The target is a SiaC family regulatory phosphoprotein domain-containing protein from Cytophagales, possibly just one domain of it.

Target sequence: MNSLYIDKETYTPFIHFNTTNNHFQISGESSSEDSNNFYNPVLTWLDNYLANDRRSIKFDIYISYYNTHSSQVVFQILDKMNSHAMKQHVSVDVNWHVGILDVDMKEDGEDFKEDFTALKFNILETQEA

Starting nanobody, numbered sequentially along the chain: EVQLQASGGGLVQPGGSLRLSCAASGIVSGIDLMSWYRQAPGKQREVVATIFSDGSINYQDSVEGRFTISRDMAKNTVYLQMNSLKPEDTAVYFCNALRVTGSTKNYWGQGTQVTVSS

Folding the sequences together gives this model.
Amino acid sequence: MNSLYIDKETYTPFIHFNTTNNHFQISGESSSEDSNNFYNPVLTWLDNYLANDRRSIKFDIYISYYNTHSSQVVFQILDKMNSHAMKQHVSVDVNWHVGILDVDMKEDGEDFKEDFTALKFNILETQEA
Amino acid sequence: EVQLQASGGGLVQPGGSLRLSCAASGIVSGIDLMSWYRQAPGKQREVVATIFSDGSINYQDSVEGRFTISRDMAKNTVYLQMNSLKPEDTAVYFCNALRVTGSTKNYWGQGTQVTVSS
Repeated sequence: MNSLYIDKETYTPFIHFNTTNNHFQISGESSSEDSNNFYNPVLTWLDNYLANDRRSIKFDIYISYYNTHSSQVVFQILDKMNSHAMKQHVSVDVNWHVGILDVDMKEDGEDFKEDFTALKFNILETQEA
Repeated sequence: EVQLQASGGGLVQPGGSLRLSCAASGIVSGIDLMSWYRQAPGKQREVVATIFSDGSINYQDSVEGRFTISRDMAKNTVYLQMNSLKPEDTAVYFCNALRVTGSTKNYWGQGTQVTVSS
């Protein structure tokens, strides 16, 4: 299955799910009013990839801001990853990268960590240059 | 652009069979996979069976051994043969195509109702 690669746009993040090394990345801002059209192919890709893959996944998430609909999609993505980790008995390492001063995104990361207990969920604070 | 037309749904008794068809038209080159999804009332849409461009196939556990996905390359048509149908298979079935290479695009057909009841 081909890797998923979507360039960053003004209101949509960069997405790279690399099937060669199972390194998945979402980076940037997710604020599009047309979030369904952007994320539906991502969700379809995940449904099909996770059904056949049995290797460990490293998932790096660098979301600086997301609107309500995007946060619901992020929940769905993490839920698919959590179910995959449980069902296939594979390690899924999620690194949730937040700016050191971003209290709201840190709280969201803590909430996701509590919700998705099958994931190895790490909240990583960074200083923005 | 790709257009998908799904057909073959209907009402059937438990243990019966149905064959769904999904005809693809338009610019079909570069499609990486085609799938059947289903959505039962009050439930999330779920992938049932997928055929990839390299010919590999995947099934949801609950339908493996009962459902068979196949492809007619000359007709650009994907089929879902559904045998040993159960009431739990009652849902609207949707055909999906995904292009990943180039511009990532997701194409959906209109749903076709499958009802399994005595």

All structures and binding effects described here are computed, and none has been measured.

Q: What does N106S, in the binder's CDR3, do to the starting design?

A: It is predicted to boost binding greatly. The asparagine lies against the target's helical residues P41 and T44 and hydrogen bonds to T44. Serine keeps that bond and the contact with P41, but no longer packs against T44. Elsewhere, the binder's D32 loses its hydrogen bond to the target's N2. These losses do not explain the gain, though a shorter side chain may reach T44 with less crowding. N106S is carried forward, and this variant becomes the running best.

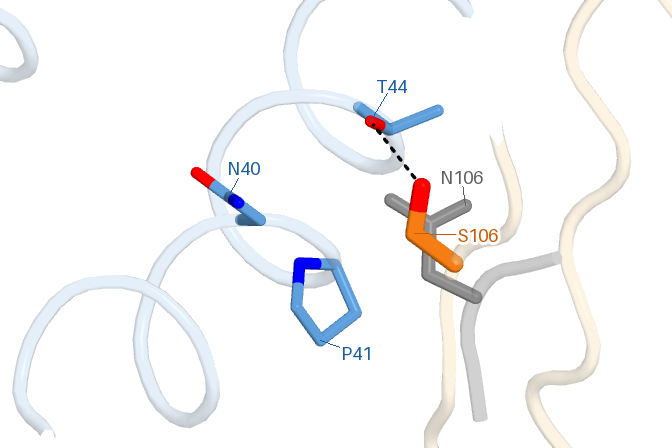
N106S beside the target's N40, P41 and T44, with the old side chain in gray, the new one in orange and the target's residues in blue. Throughout, dashed lines are the polar contacts of just the one model drawn; the text counts only contacts that most of the models share.

Q: How does the running best respond to V100N, also in CDR3?

A: The edit is predicted to diminish binding sharply. Valine makes hydrophobic contacts with the target's L4 and W45, which asparagine trades for a hydrogen bond to the backbone of the target's S3. The pose shifts. The binder's D32 now touches and hydrogen bonds to the target's N2, while binder L33 loses target N48. Binder Y37 leaves target D47 to bond with the backbone of target N40. In this setting, the new polar contacts apparently do not make up for the lost packing and the displacement. The running best keeps V100.

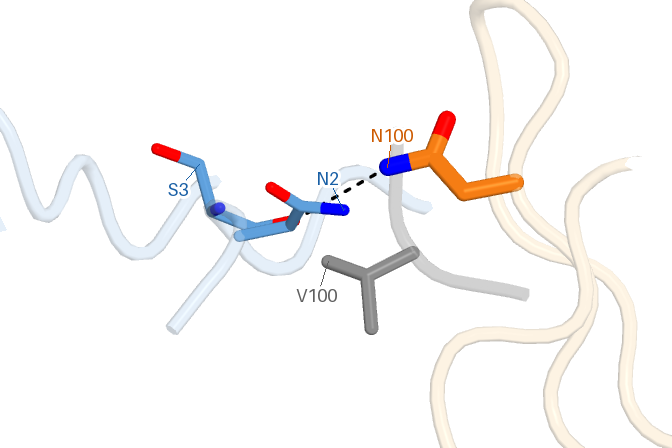
V100N near the target's N2 and S3, with the old binder laid onto the new pose.

Q: What happens with L33A in CDR1?

A: Predicted binding is greatly diminished. Leucine rests against N48 on the target's helix. With alanine the nanobody adopts a different pose, in which this residue only grazes the target's Q72. The leucine's bulk probably helps seat the binder at N48, a job for which a lone methyl group seems too small. L33 stays.

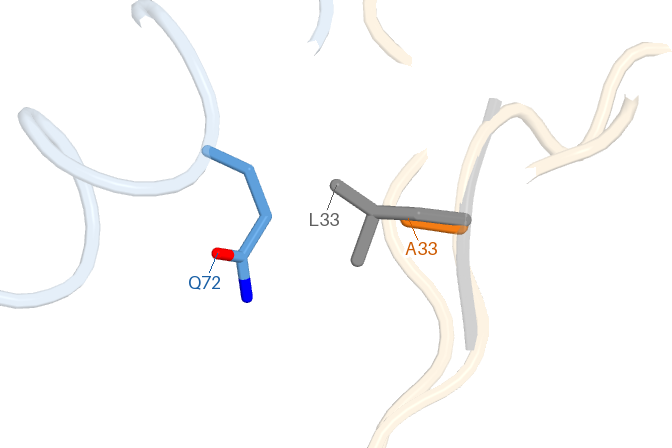
L33A and the target's Q72, with the old binder laid onto the new pose.

Q: What is the effect of K105A in CDR3?

A: This variant is predicted to boost binding. Lysine and alanine both make only glancing contact with the target's P41, so the direct contacts offer no explanation. Nearby, binder V100 gains contact with target N2 and binder W108 with target T44, while binder L98 loses its contact with T44. Removing a long, charged side chain may let the loop settle differently. K105A joins N106S in the running best.

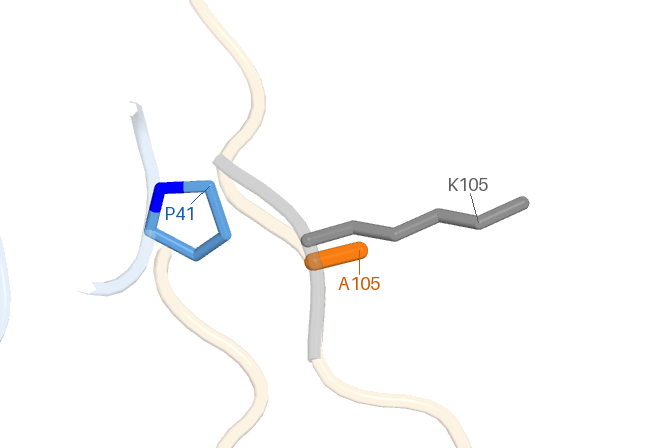
K105A next to the target's P41.

Q: How does T50L, in CDR2, fare?

A: It is predicted to diminish binding severely. Threonine both touches the target's N48 and hydrogen bonds to it, whereas the leucine variant cannot be placed on the target with confidence. Leucine is larger and has no hydroxyl, so it plausibly crowds N48 while depriving its amide of a partner. T50 is retained.

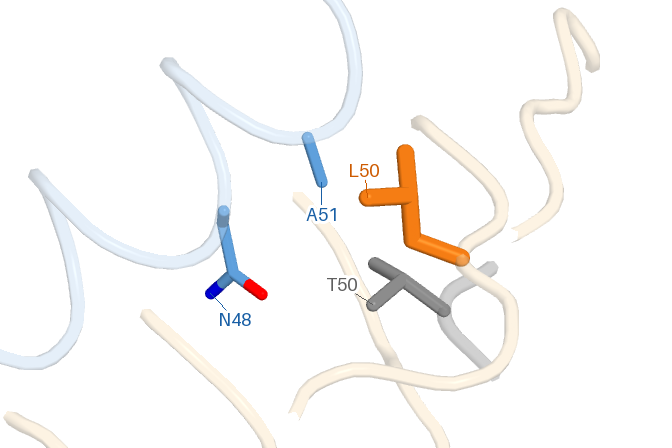
T50L with the target's N48 and A51.

Q: What follows from S106Y in CDR3?

A: A large drop in binding is predicted. In the running best, serine nestles against the target's N40 and P41 and hydrogen bonds to its T44. With tyrosine, no reliable binding arrangement emerges. Both residues carry a hydroxyl, but tyrosine holds it at the far end of a bulky ring, which likely cannot fit so close to the helix. The running best keeps serine.

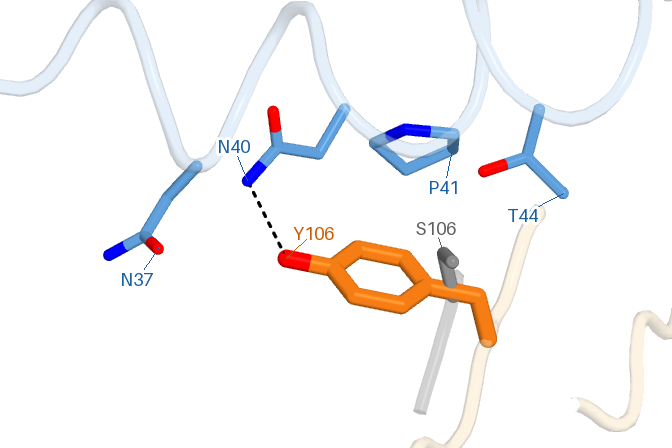
S106Y among the target's N37, N40, P41 and T44.

Q: What does N58F do in CDR2?

A: Predicted binding is essentially unchanged. Asparagine contacts the target's N52, and phenylalanine keeps that contact while also reaching the target's A51. Elsewhere, binder T104 loses touch with target L4. The extra hydrophobic contact may be offset by that loss, or may simply count for little at this end of the helix. The edit is not carried forward.

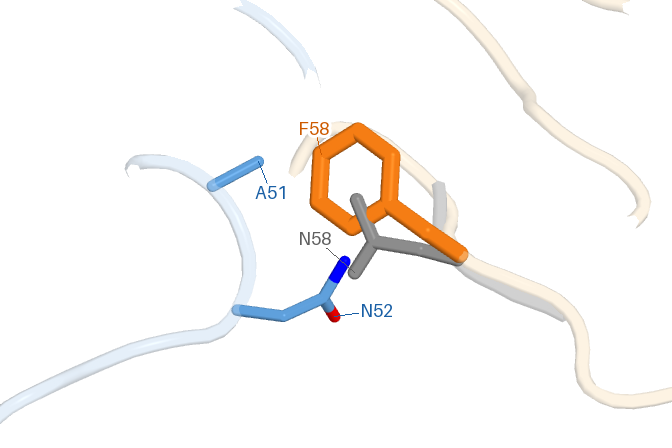
N58F alongside the target's A51 and N52.

Q: What about N58R at the same position?

A: This edit is predicted to leave binding about the same. Arginine lies against the target's N52 as asparagine does, and binder T104 again loses target L4. Since an amide, an aromatic ring and a positive charge all perform alike, position 58 appears to be a tolerant spot at the edge of the interface. N58 remains.

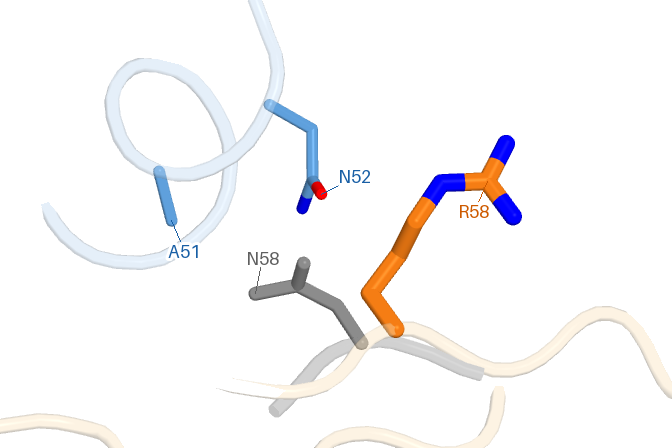
N58R alongside the target's A51 and N52.

Q: How does A105F, in CDR3, compare with the running best?

A: It is predicted to diminish binding. Like alanine, the ring only brushes the target's P41, and the one addition elsewhere is a contact between binder F52 and target N48. The contacts do not account for the decline. Alanine does better here than either lysine or phenylalanine, which suggests that the loop prefers a small residue. A105 stays.

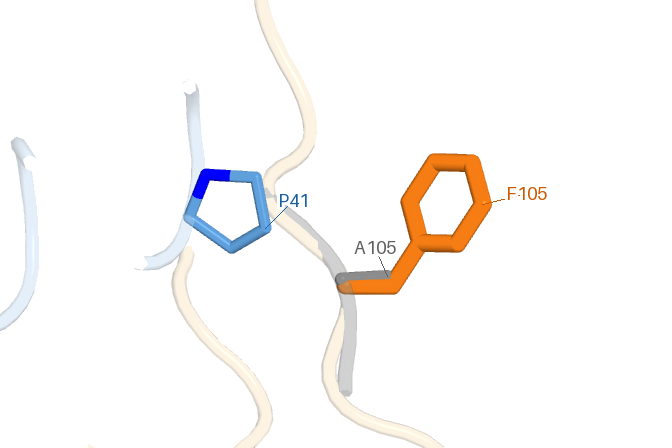
A105F next to the target's P41.

Q: What comes of making T50S and F52G together in CDR2?

A: Together they are predicted to diminish binding. Threonine's hydrogen bond and packing with the target's N48 dwindle to a faint touch with serine. Phenylalanine lies against the target's M1, whereas glycine makes no consistent contact. Binder Y37 picks up a hydrogen bond to target N48, and binder V100 loses target N2. Trimming both side chains probably leaves this part of the interface underfilled, but the cost cannot be assigned to either edit. Neither is kept.

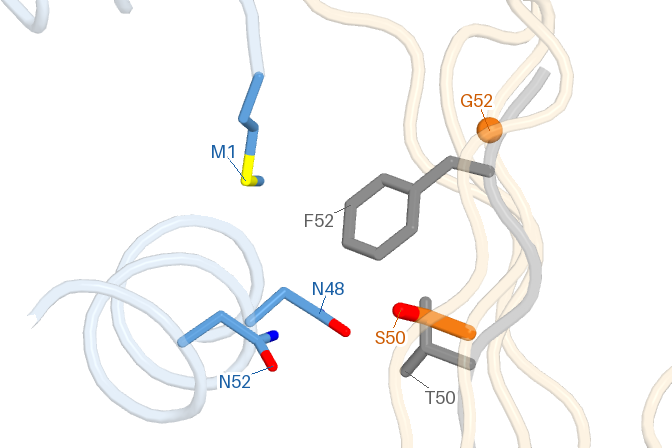
T50S and F52G with the target's M1, N48 and N52.

Q: What is the result of pairing V100N with T104V in CDR3?

A: The pair is predicted to boost binding. At position 100, valine's contacts with the target's N2, L4 and W45 give way to a hydrogen bond from asparagine to the backbone of target S3. At position 104, valine touches the same target residues as threonine: L4 and I6 on a strand, and P41 on the helix. Swapping a hydroxyl for a methyl group should suit that nonpolar patch, and may hold the loop well enough for N100's bond to pay off.

The earlier V100N variant makes the same bond yet is predicted to bind far more weakly, so the value of this edit seems to depend on its neighbours. That variant also lacks K105A, and T104V is not tested alone, so no single edit can take the credit. V100N and T104V both enter the running best.

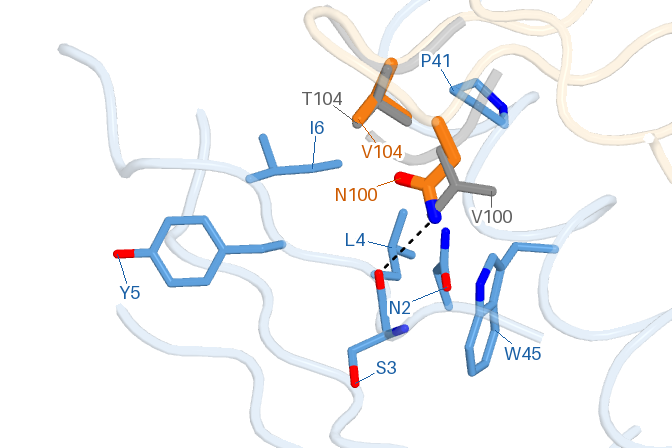
V100N and T104V with the target's N2, S3, L4, Y5, I6, P41 and W45.

Q: What does N96Y, at the base of CDR3, do?

A: Binding is predicted to be greatly diminished. Asparagine only skims the target's T44, yet with tyrosine the complex has no dependable pose. A light contact need not mean spare room: the ring may collide with the helix or disturb the base of the loop. N96 is kept.

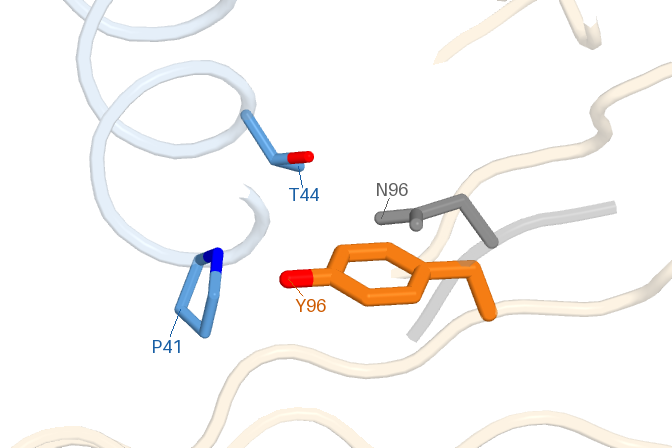
N96Y near the target's P41 and T44.

Q: How does the design respond to S106P in CDR3?

A: The edit is predicted to diminish binding steeply. Serine touches the target's N40 and P41 and hydrogen bonds to its T44, while the proline variant yields no trustworthy pose. Proline has neither a hydroxyl nor a backbone NH to donate a bond, and its ring restricts the backbone. Taken with asparagine and tyrosine, this suggests that the position needs both small size and hydrogen bonding. S106 stays.

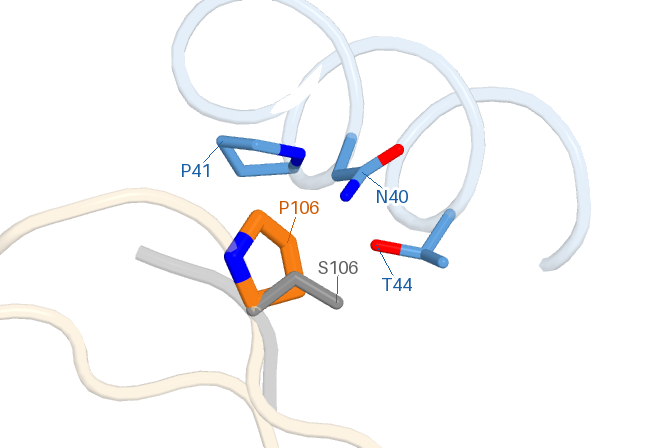
S106P with the target's N40, P41 and T44, the variant laid onto the earlier design's pose.

Q: What happens when N96F and L98N are combined in CDR3?

A: This variant is predicted to diminish binding heavily. In the running best, N96 lightly touches the target's T44, and L98 sits against the target's P41 and W45. With both edits, the binder's placement becomes uncertain. Phenylalanine may crowd position 96, as tyrosine seems to, and a polar asparagine is likely a poor substitute for leucine against two nonpolar rings. Their separate effects are unknown, and neither is carried forward.

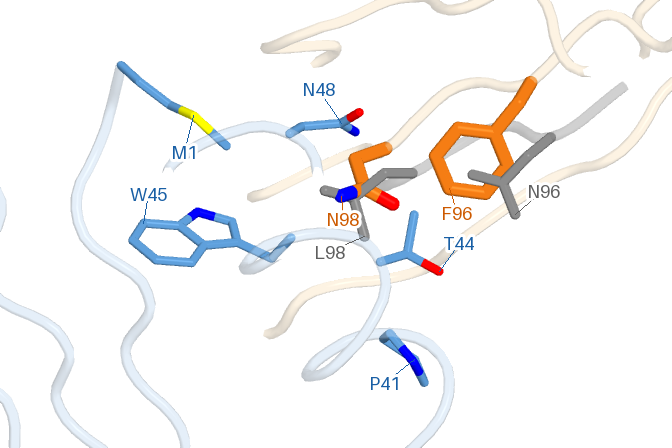
N96F and L98N with the target's M1, P41, T44, W45 and N48.

Q: What is the effect of L33F in CDR1?

A: Predicted binding falls sharply. Leucine contacts the target's M1 and N48. Phenylalanine keeps both and adds the target's W45, and binder T50 gains packing against target N48. These added contacts do not explain the drop, though a rigid ring may fit the space less comfortably. With alanine also faring poorly, the site seems to favor leucine's intermediate size. L33 remains.

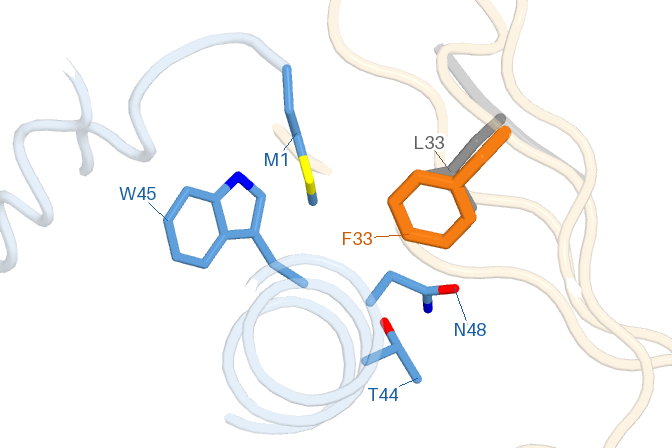
L33F among the target's M1, T44, W45 and N48.

The best design overall carries V100N, T104V, K105A and N106S, all in CDR3. It is predicted to bind far better than the starting nanobody, and its interface is modelled with confidence.

Final sequence: EVQLQASGGGLVQPGGSLRLSCAASGIVSGIDLMSWYRQAPGKQREVVATIFSDGSINYQDSVEGRFTISRDMAKNTVYLQMNSLKPEDTAVYFCNALRNTGSVASYWGQGTQVTVSS

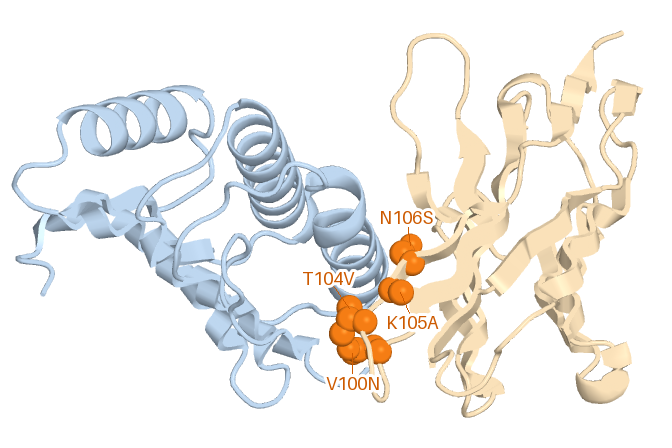
The whole final complex, with the target in pale blue, the binder in pale orange and the side chains that differ from the start as orange spheres.

For this target, the predictions favor a binder that fits closely along the helix from N40 to N52 and also covers the N-terminal stretch from M1 to I6. Small polar side chains suit the helix's polar residues: binder S106 bonds to target T44, and binder S35 and T50 to target N48. The binder's framework adds a bond from Y37 to target D47, and packing from V47 and W108 against target D47 and T44 respectively, although these framework positions and S35 are not varied.

Nonpolar side chains suit the surfaces alongside: binder L33 against target M1 and N48, binder F52 against target M1, binder L98 against target P41 and W45, and binder V104 against target L4, I6 and P41. Binder N100, bonded to the backbone of target S3, is favored only in the company of V104 and A105. Position 105 does best with alanine, and position 58 accepts varied chemistry.

The predictions argue against aromatic rings at binder positions 33, 96, 105 and 106, alanine at 33, leucine at 50, proline at 106, and shrinking 50 and 52 together. Here they reward side chains of fitting size and polarity more than added bulk or extra contacts.